The starting design was an antibody Fv modelled against an Hfq-related domain-containing protein from Microcystis.

Target sequence: MSQFDPGLPSIKQVQSYIQEKREVEIKLSTDDLLVGRILWQDVNCLYLVDHYDKPTLIWQQSLVYLRPKA

Starting design: VH: QVQLQQSGPRLVRPSQTLSLTCAISGDSVDSTGYAWSWIRQSPSRGLEWLGRTFYFPYWNNDYAVSVKSRITVNPDTSRNQFTLQLNSVTPEDTALYYCARSRLFGEGRYFGYWGQGTLVTVSS VL: QSALTQPASVSGSPGQSITISCTGTSSDEVLIDIVSWYQQHPDKAPKVLLYDVSKRPSGVSSRFSGSKSGNTASLTISGLQAEDQADYHCSSTLKSFQKVFGGGTKLTVL

Computed backbone of the complex, before any changes:
């Protein structure tokens, strides 16, 4: 398991989405598409809350892509 | 058993900062399942949610777009309370102010407990 | 202009049923599936009646019921009683994560 490096561009980008409370789309390897805002991240996980305040703990290795919603 | 008790001045001059306090009994302001809101009510705008604070996994705030540039909601764990600060007030901020608790996630995210209300008048 | 529209007033006689509507001004913005309803008597804080459109918290009379159709949620009060005379507010969340209230409805019991 790689050490969490907060200086990585990907980590910084997700951190900016967290701080902005940005709505994002997250595609999972299961082909599921999730929409919500990320409350926090760590080395293994993203914590997403959708518009209905339903939380999902997402293991980062299951991500295909993450993008901001307009 | 949860009770919210409000305090603060009832008259504020234009351009000053409106400050109110909501003291909590029967729960903790840093309880991870709940959010702590300020809501105001005026004849012209009805009920308006202003903002909230909550602890999960660290302190977070959400603010209404209409007041985002002027509002701060601060928790105080040592006194088990949270405060509203609204800067640069105008007579349009005259309203009955409430604090309220809601669940943060899951079912039942309504405002279930309310303070008694504080009528704040903004005038010279 | 609120994202949720309610009639300003409704009236009914004791024993009748009345319905108060709460309509989102844009279906893409308002989450109608999570509408809550509050009752407010004069000089009192609001009290929740319904949440998630139709669910009742413990202690709320079954005379209060809720439904939705399209972008409109409805509160129905059956067996109207004098103490039901109050203001009624709907509330929800926008897709922008903003909490919103309708303009309120004054119910008069004749």
């Amino acid at each position: 398991m790689s050490q969490f490096d907060p200086g990585l561009p990907s980590i910084k980008q997700v951190q900016s989405y967290i701080q902005e409370k940005r709505e994002v789309e997250i595609k999972l390897s299961t082909d599921d598409l999730l929409v919500g805002r990320i409350l926090w991240q760590d080395v293994n996980c993203l914590y997403l809350v959708d518009h209905y305040d339903k939380p999902t703990l997402i293991w980062q290795q299951s991500l295909v892509y993450l993008r901001p919603k307009a | 058993q949860v009770q919210l008790q409000q305090s603060g001045p009832r008259l504020v001059r234009p351009s000053q900062t409106l400050s109110l306090t909501c003291a909590i009994s029967g729960d903790s302001v840093d309880s991870t399942g709940y959010a702590w809101s300020w809501i105001r009510q005026s004849p012209s705008r009805g009920l308006e949610w202003l903002g909230r604070t909550f602890y999960f996994p660290y302190w977070n705030n959400d603010y209404a777009v209409s007041v985002k540039s002027r509002i701060t909601v601060n928790p105080d764990t040592s006194r088990n309370q949270f405060t509203l600060q609204l800067n640069s007030v105008t007579p349009e901020d005259t309203a009955l102010y409430y604090c309220a608790r809601s669940r943060l996630f899951g079912e039942g995210r309504y405002f279930g407990y309310w303070g008694q209300g504080t009528l704040v008048t903004v005038s010279s | 202009q609120s994202a949720l529209t309610q009639p300003a007033s409704v009236s009914g006689s004791p024993g009748q049923s009345i319905t108060i509507s709460c309509t989102g001004t844009s279906s893409d913005e308002v989450l109608i599936d999570i509408v809550s309803w509050y009752q407010q008597h004069p000089d009192k804080a609001p009290k929740v009646l319904l949440y998630d459109v139709s669910k009742r918290p413990s202690g709320v009379s079954s005379r209060f019921s809720g439904s939705k159709s399209g972008n409109t949620a409805s509160l129905t009060i059956s067996g109207l009683q004098a103490e039901d005379q109050a203001d009624y507010h709907c509330s929800s969340t926008l897709k922008s994560f903003q909490k919103v209230f309708g303009g309120g409805t004054k119910l008069t019991v004749l």

All structures and outcomes described here reflect a prediction model's view of the interface, not laboratory measurements. Numbering is sequential along each chain; binder residues are marked VH or VL, and unmarked residues belong to the target.

In CDR-H2, VH F56, VH P57 and VH Y58 lay against the target's strand residues L39, W40 and Y47, while framework residue VH D62 formed salt bridges with K21 and R37. In CDR-H3, VH F105 covered Y47, V49 and D53. CDR-L1 and CDR-L3 gathered around the target loop bearing H51 and Y52, and the adjacent D53 paired with VH R109 and VL K99.

The first step combined VH P57->G, VH Y58->W and VL L31->V, and the variant was predicted to bind more weakly. Originally, both VH residues had rested on W40, VH Y58 had hydrogen-bonded to the L39 backbone, and VL L31 had touched H51 and Y52. The variant could not be placed reliably on the target, and no single substitution could be blamed. The starting design was kept.

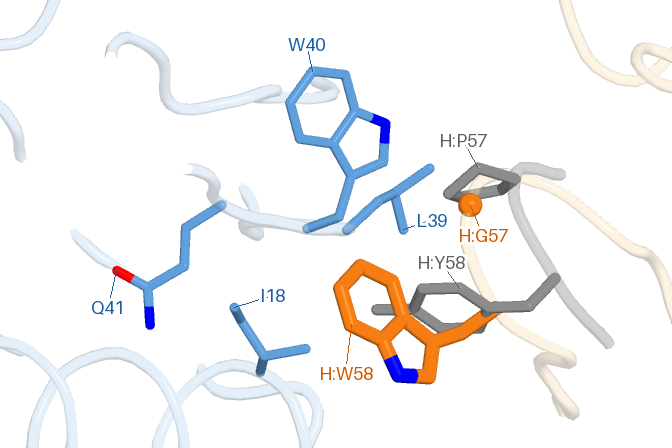
VH Y58->W and VH P57->G are shown with target I18, L39, W40 and Q41, with old side chains gray, new ones orange and target residues blue. These views use one predicted model apiece and draw its polar contacts as dashes; some don't hold up in repeat predictions, and the text doesn't count them.

VH R52->D was disfavored by the calculation. The arginine had sat close to the positively charged R37, so reversing its charge might have seemed helpful, but no dependable binding mode emerged. The contacts did not explain the loss.

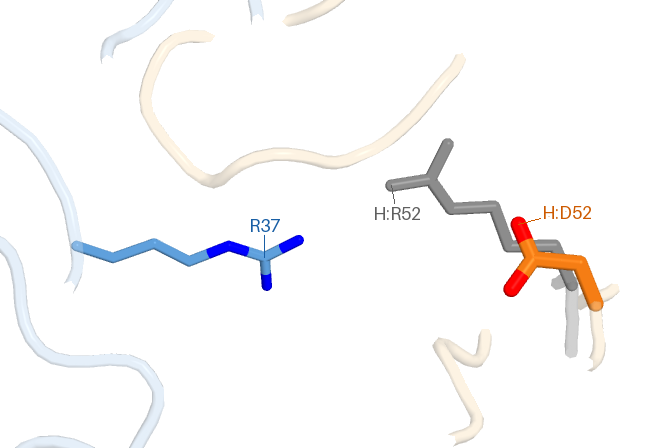
VH R52->D is shown beside target R37.

With VL T93->R, predicted affinity was higher. The threonine had made no stable contact, whereas the arginine reached from CDR-L3 to hydrogen-bond with the H51 backbone and form a salt bridge with D53. Its long, cationic side chain apparently suited this site well enough to outweigh the loss of the VL K99 salt bridge to D53 and the VL K95 backbone hydrogen bond to H51. This became the best design so far.

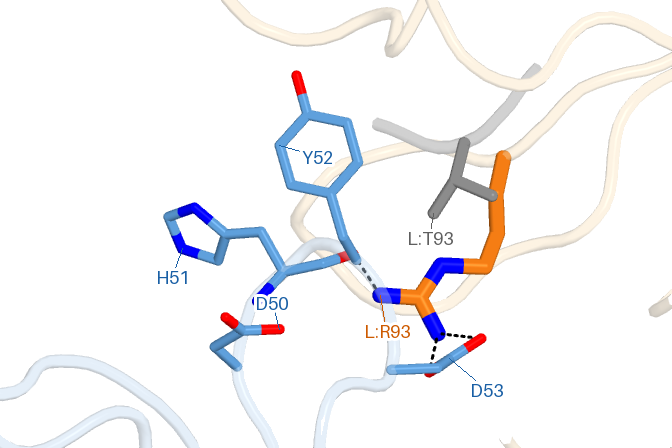
VL T93->R is shown with target D50, H51, Y52 and D53.

VL F97->W was predicted to be neutral. The phenylalanine had leaned on R37; the larger indole also reached E23, G36, D50 and H51 and hydrogen-bonded to the D50 backbone. The broader footprint brought no computed advantage, and the substitution was not kept.

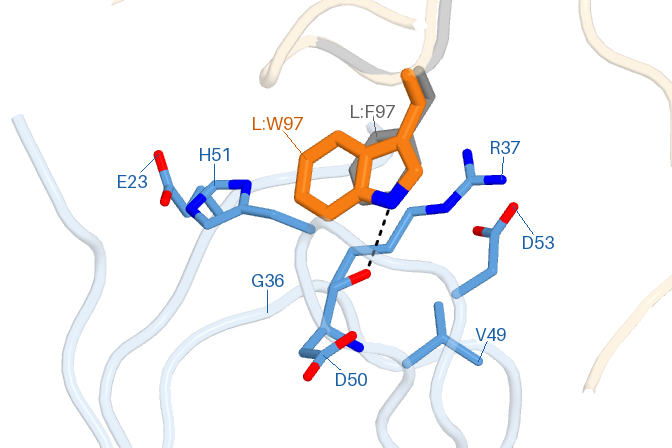
VL F97->W is shown among target residues including E23, G36, R37, D50 and H51.

Together, VH N60->H, VH L104->F and VL R93->Y gave a predicted loss. VH H60 settled against L39, which the asparagine had only grazed, and VH F104 remained at the margin, as the leucine had. VL Y93 gave up the arginine's hydrogen bond and salt bridge. VH R52 gained a salt bridge to D53, but VH contacts with K21, L39 and Y47 were lost elsewhere. Removing VL R93 was a plausible cause, although it was not tested alone.

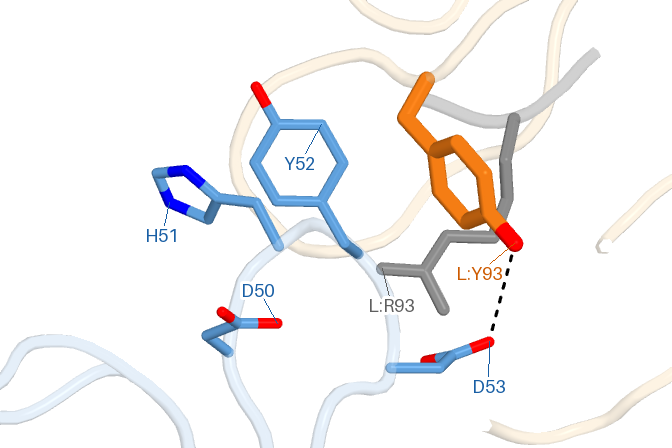
VL R93->Y is shown with target D50, H51, Y52 and D53.

The next step introduced VH Y58->M, VL R93->V and VL K95->S, and was strongly disfavored by the calculation. The replaced residues had engaged W40, H51 and D53, and the model found no convincing position for the variant. Shortening and neutralizing the CDR-L3 side chains may have weakened the modelled hold on H51 and D53, but that effect could not be separated from removal of the VH aromatic ring.

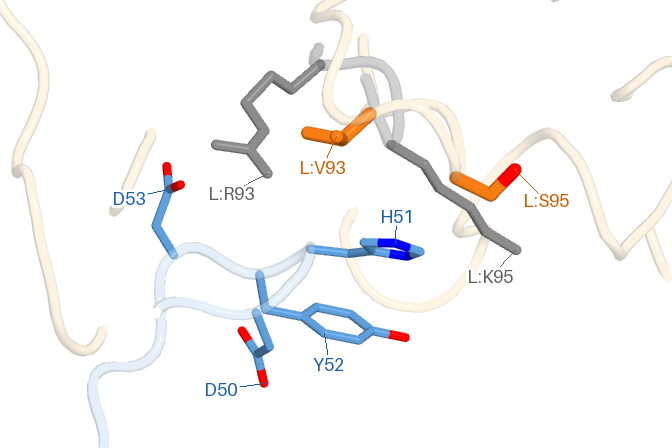
VL R93->V and VL K95->S are shown against target D50 through D53.

VH F56->L produced a predicted gain and was carried forward. The phenylalanine had contacted L39 and Y47, while the leucine kept only Y47, and VH F105 gained packing against D53. A smaller hydrophobic side chain may have let the neighboring loops seat better, although the leucine's own contacts did not account for the improvement.

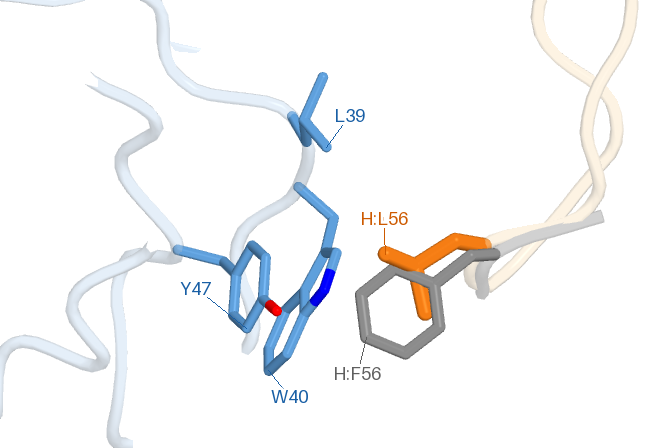
VH F56->L is shown with target L39, W40 and Y47.

On this new background, VL F97->W left predicted affinity about the same. Tryptophan retained the phenylalanine's contacts with R37, D50 and H51, adding G36 and a hydrogen bond to the D50 backbone. VL K95 recovered its backbone hydrogen bond to H51, but VL L31 lost contact with that histidine. These shifts may have offset each other, and the phenylalanine stayed.

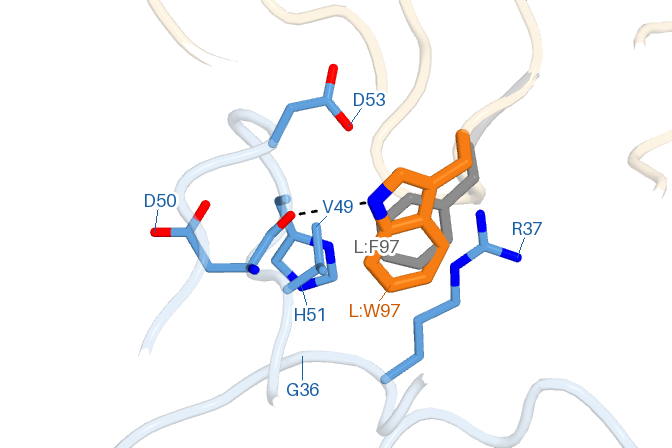
VL F97->W is shown with target G36, R37, V49, D50, H51 and D53.

VH F105->P was predicted to be deleterious. The aromatic ring had spanned Y47, V49, D53 and P55, of which the compact proline reached only P55. VH R109 also lost its hold on D53 and VH D62 its salt bridge to K21, while VH R52 paired with D53. Uncovering the hydrophobic strand surface was the likely cost.

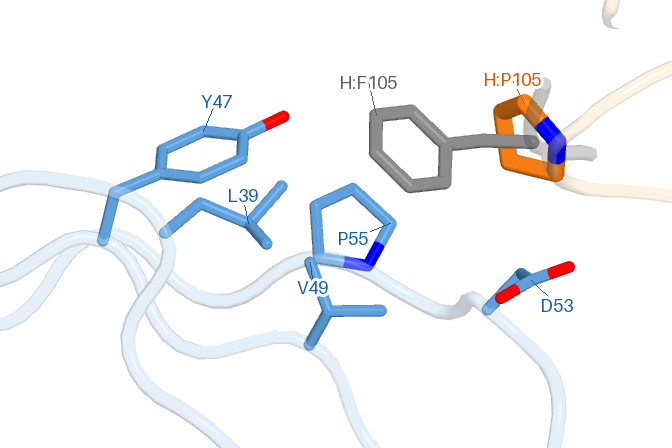
VH F105->P is shown with target L39, Y47, V49, D53 and P55.

A variant combining VH L104->F, VH F105->P and VL F97->W was predicted to bind more tightly and became the best design so far. Where VH L104 had merely brushed D53, VH F104 lay against L39, V49 and D53. VH P105 kept only P55, and VL W97 contacted G36, R37 and H51. VH G106 gained a backbone-to-backbone hydrogen bond with D53, VH L56 reached L39, and the VL K95 backbone bonded to H51, although VH R109 released D53.

On the same background, the proline alone had been disfavored and the tryptophan neutral, while VH F104 had made little contact in an earlier combination that retained VH F105. This suggested cooperation, with proline reshaping CDR-H3 so that the preceding ring could take over the hydrophobic surface.

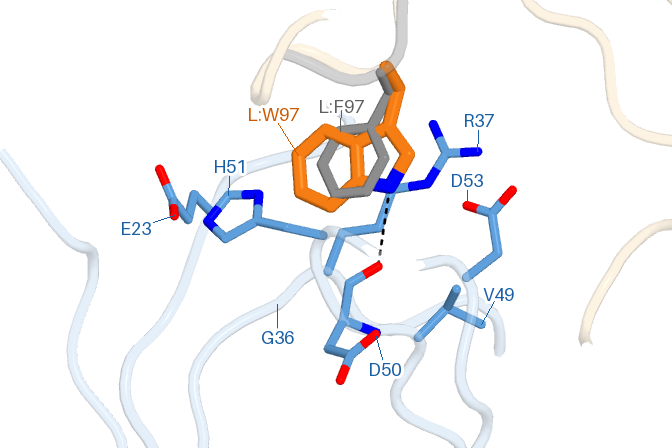
VL F97->W is shown amid target residues including G36, R37, D50 and H51.

VL K95->R was predicted to be neutral and was not retained. Like the lysine, the arginine rested on H51, but it lacked the backbone hydrogen bond. It formed a salt bridge with E23 while approaching the positive K69. Elsewhere, VH R109 paired with D53 and VL W97 bonded to the K21 backbone, but VL L31 left Y52. The new attractions seemed to be balanced by repulsion and lost contacts.

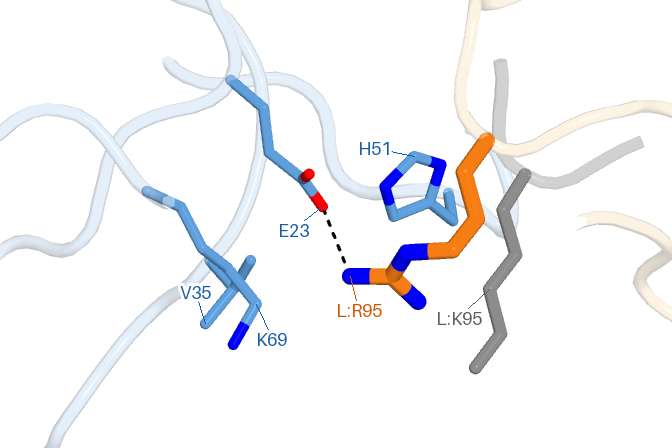
VL K95->R is shown with target E23, V35, H51 and K69.

VH R109->S brought neither a predicted gain nor a loss. The arginine's hydrogen bond to the Y52 backbone disappeared, and the short serine only skimmed D53. That bond apparently contributed little in this setting; the best design so far was unchanged.

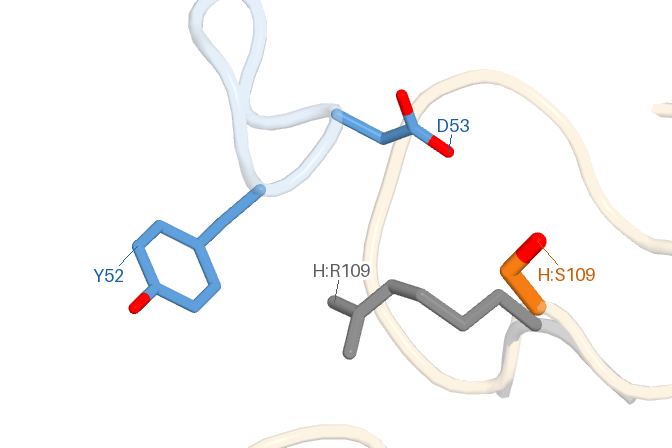
VH R109->S is shown beside target Y52 and D53.

After VH F104->N, predicted affinity was much lower. The phenylalanine's packing across L39, V49 and D53 shrank to a glancing contact with D53, and renewed packing by VH R109 on that residue did not compensate. This single substitution isolated the position's importance; a small polar amide probably could not cover the aliphatic surface of L39 and V49.

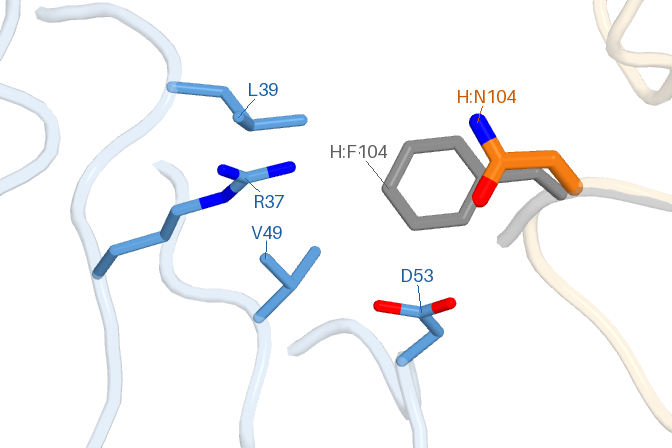
VH F104->N is shown with target R37, L39, V49 and D53.

VL W97->D was neutral in the calculation and was set aside. Aromatic packing against G36, R37 and H51 gave way to a salt bridge with R37, with the new carboxylate also near the negative D53. VH P105 gained contact with V49, and VL K95 lost its backbone hydrogen bond. R37 thus appeared to accept either a ring or an opposite charge as its neighbor.

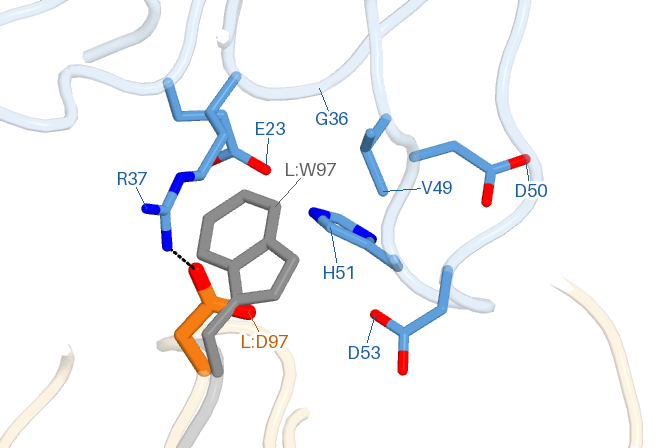
VL W97->D is shown among target residues including G36, R37, H51 and D53.

VH N61->E made no appreciable difference to predicted affinity and was not adopted. Both residues hydrogen-bonded to K21 through their backbone, an interaction that would be expected to survive a change of side chain. The added negative charge formed no salt bridge with that lysine.

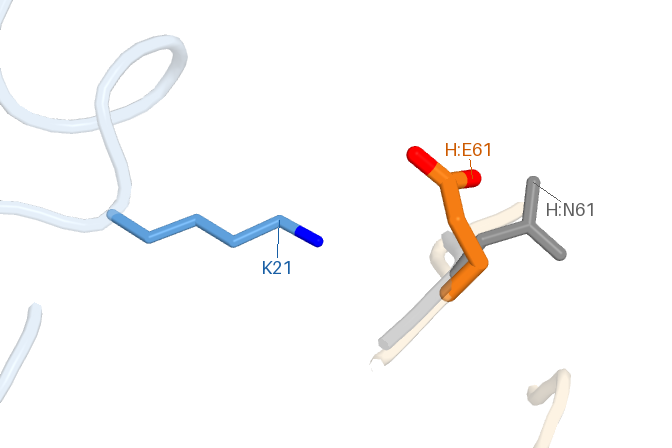
VH N61->E is shown next to target K21.

Combining VH F104->I, VL R93->H and VL W97->L led to a large predicted loss. VH I104, though hydrophobic, lost L39 and V49 and scarcely reached D53. VL H93 kept the hydrogen bond to the H51 backbone and touched Y52, but lacked the salt bridge to D53. VL L97 contacted H51 and D53, leaving G36 and R37. Given the earlier tolerance at VL position 97, the other two substitutions were the likelier causes, though neither was isolated.

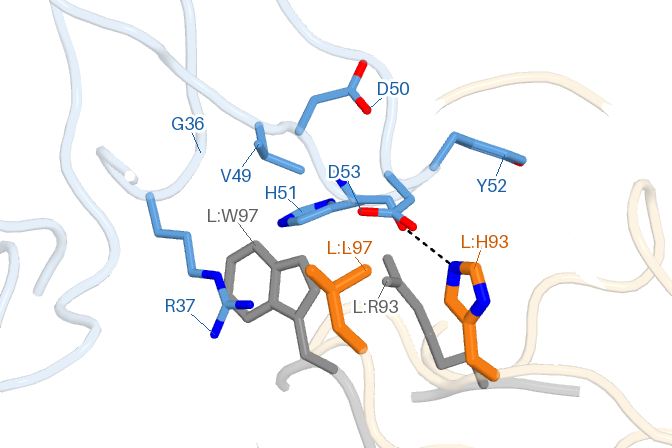
VL W97->L and VL R93->H are shown with target residues including R37, H51, Y52 and D53.

With VH R109->N, predicted affinity stayed about the same, and the arginine was kept. In place of the arginine's hydrogen bond to the Y52 backbone, the shorter, uncharged asparagine hydrogen-bonded to D53. Together with the neutral result for serine, this suggested that this CDR-H3 position needed neither length nor positive charge on this background.

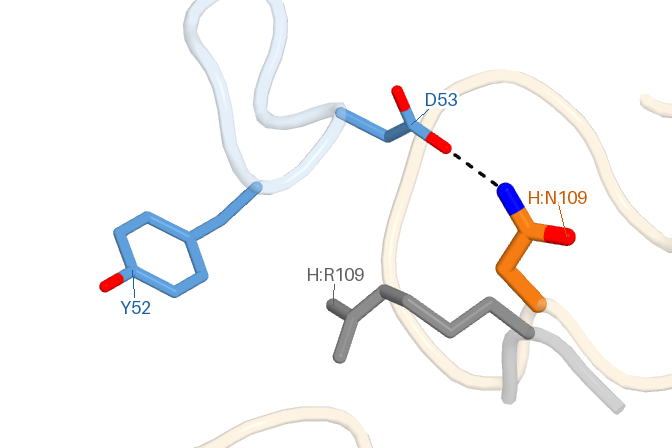
VH R109->N is shown beside target Y52 and D53.

The best design overall carried VH F56->L, VH L104->F, VH F105->P, VL T93->R and VL F97->W. The calculation strongly favored it over the starting design, and its interface was predicted with moderate confidence.

Final design: VH: QVQLQQSGPRLVRPSQTLSLTCAISGDSVDSTGYAWSWIRQSPSRGLEWLGRTFYLPYWNNDYAVSVKSRITVNPDTSRNQFTLQLNSVTPEDTALYYCARSRFPGEGRYFGYWGQGTLVTVSS VL: QSALTQPASVSGSPGQSITISCTGTSSDEVLIDIVSWYQQHPDKAPKVLLYDVSKRPSGVSSRFSGSKSGNTASLTISGLQAEDQADYHCSSRLKSWQKVFGGGTKLTVL

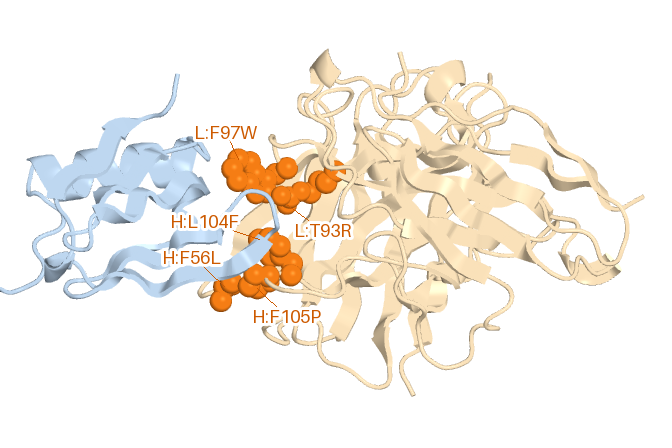
The whole final complex is shown with the target pale blue, the binder pale orange and side chains that differ from the start as orange spheres.

Against this target, the predictions favored a binder that covered the hydrophobic strand surface at L39, Y47 and V49 while supplying polar partners to H51 and D53. The clearest preferences were an aromatic ring at VH position 104, accompanied by proline at VH 105 and a backbone hydrogen bond from VH G106, and a long cationic side chain at VL position 93 reaching both D53 and the H51 backbone. Leucine was preferred to phenylalanine at VH position 56. VH P57 on W40, VH D62 paired with K21 and R37, and aliphatic CDR-L1 residues on Y52 also persisted, although their individual contributions were not tested.

VL positions 95 and 97 and VH positions 61 and 109 tolerated the single substitutions tried, and extra contacts there did not by themselves raise predicted affinity. The predictions argued against a small polar residue at VH 104, against removing the VH 105 ring without supplying one beside it, and against reversing the charge of VH R52. Every variant that replaced VL R93 or VH Y58 was also disfavored, though always in company with other substitutions.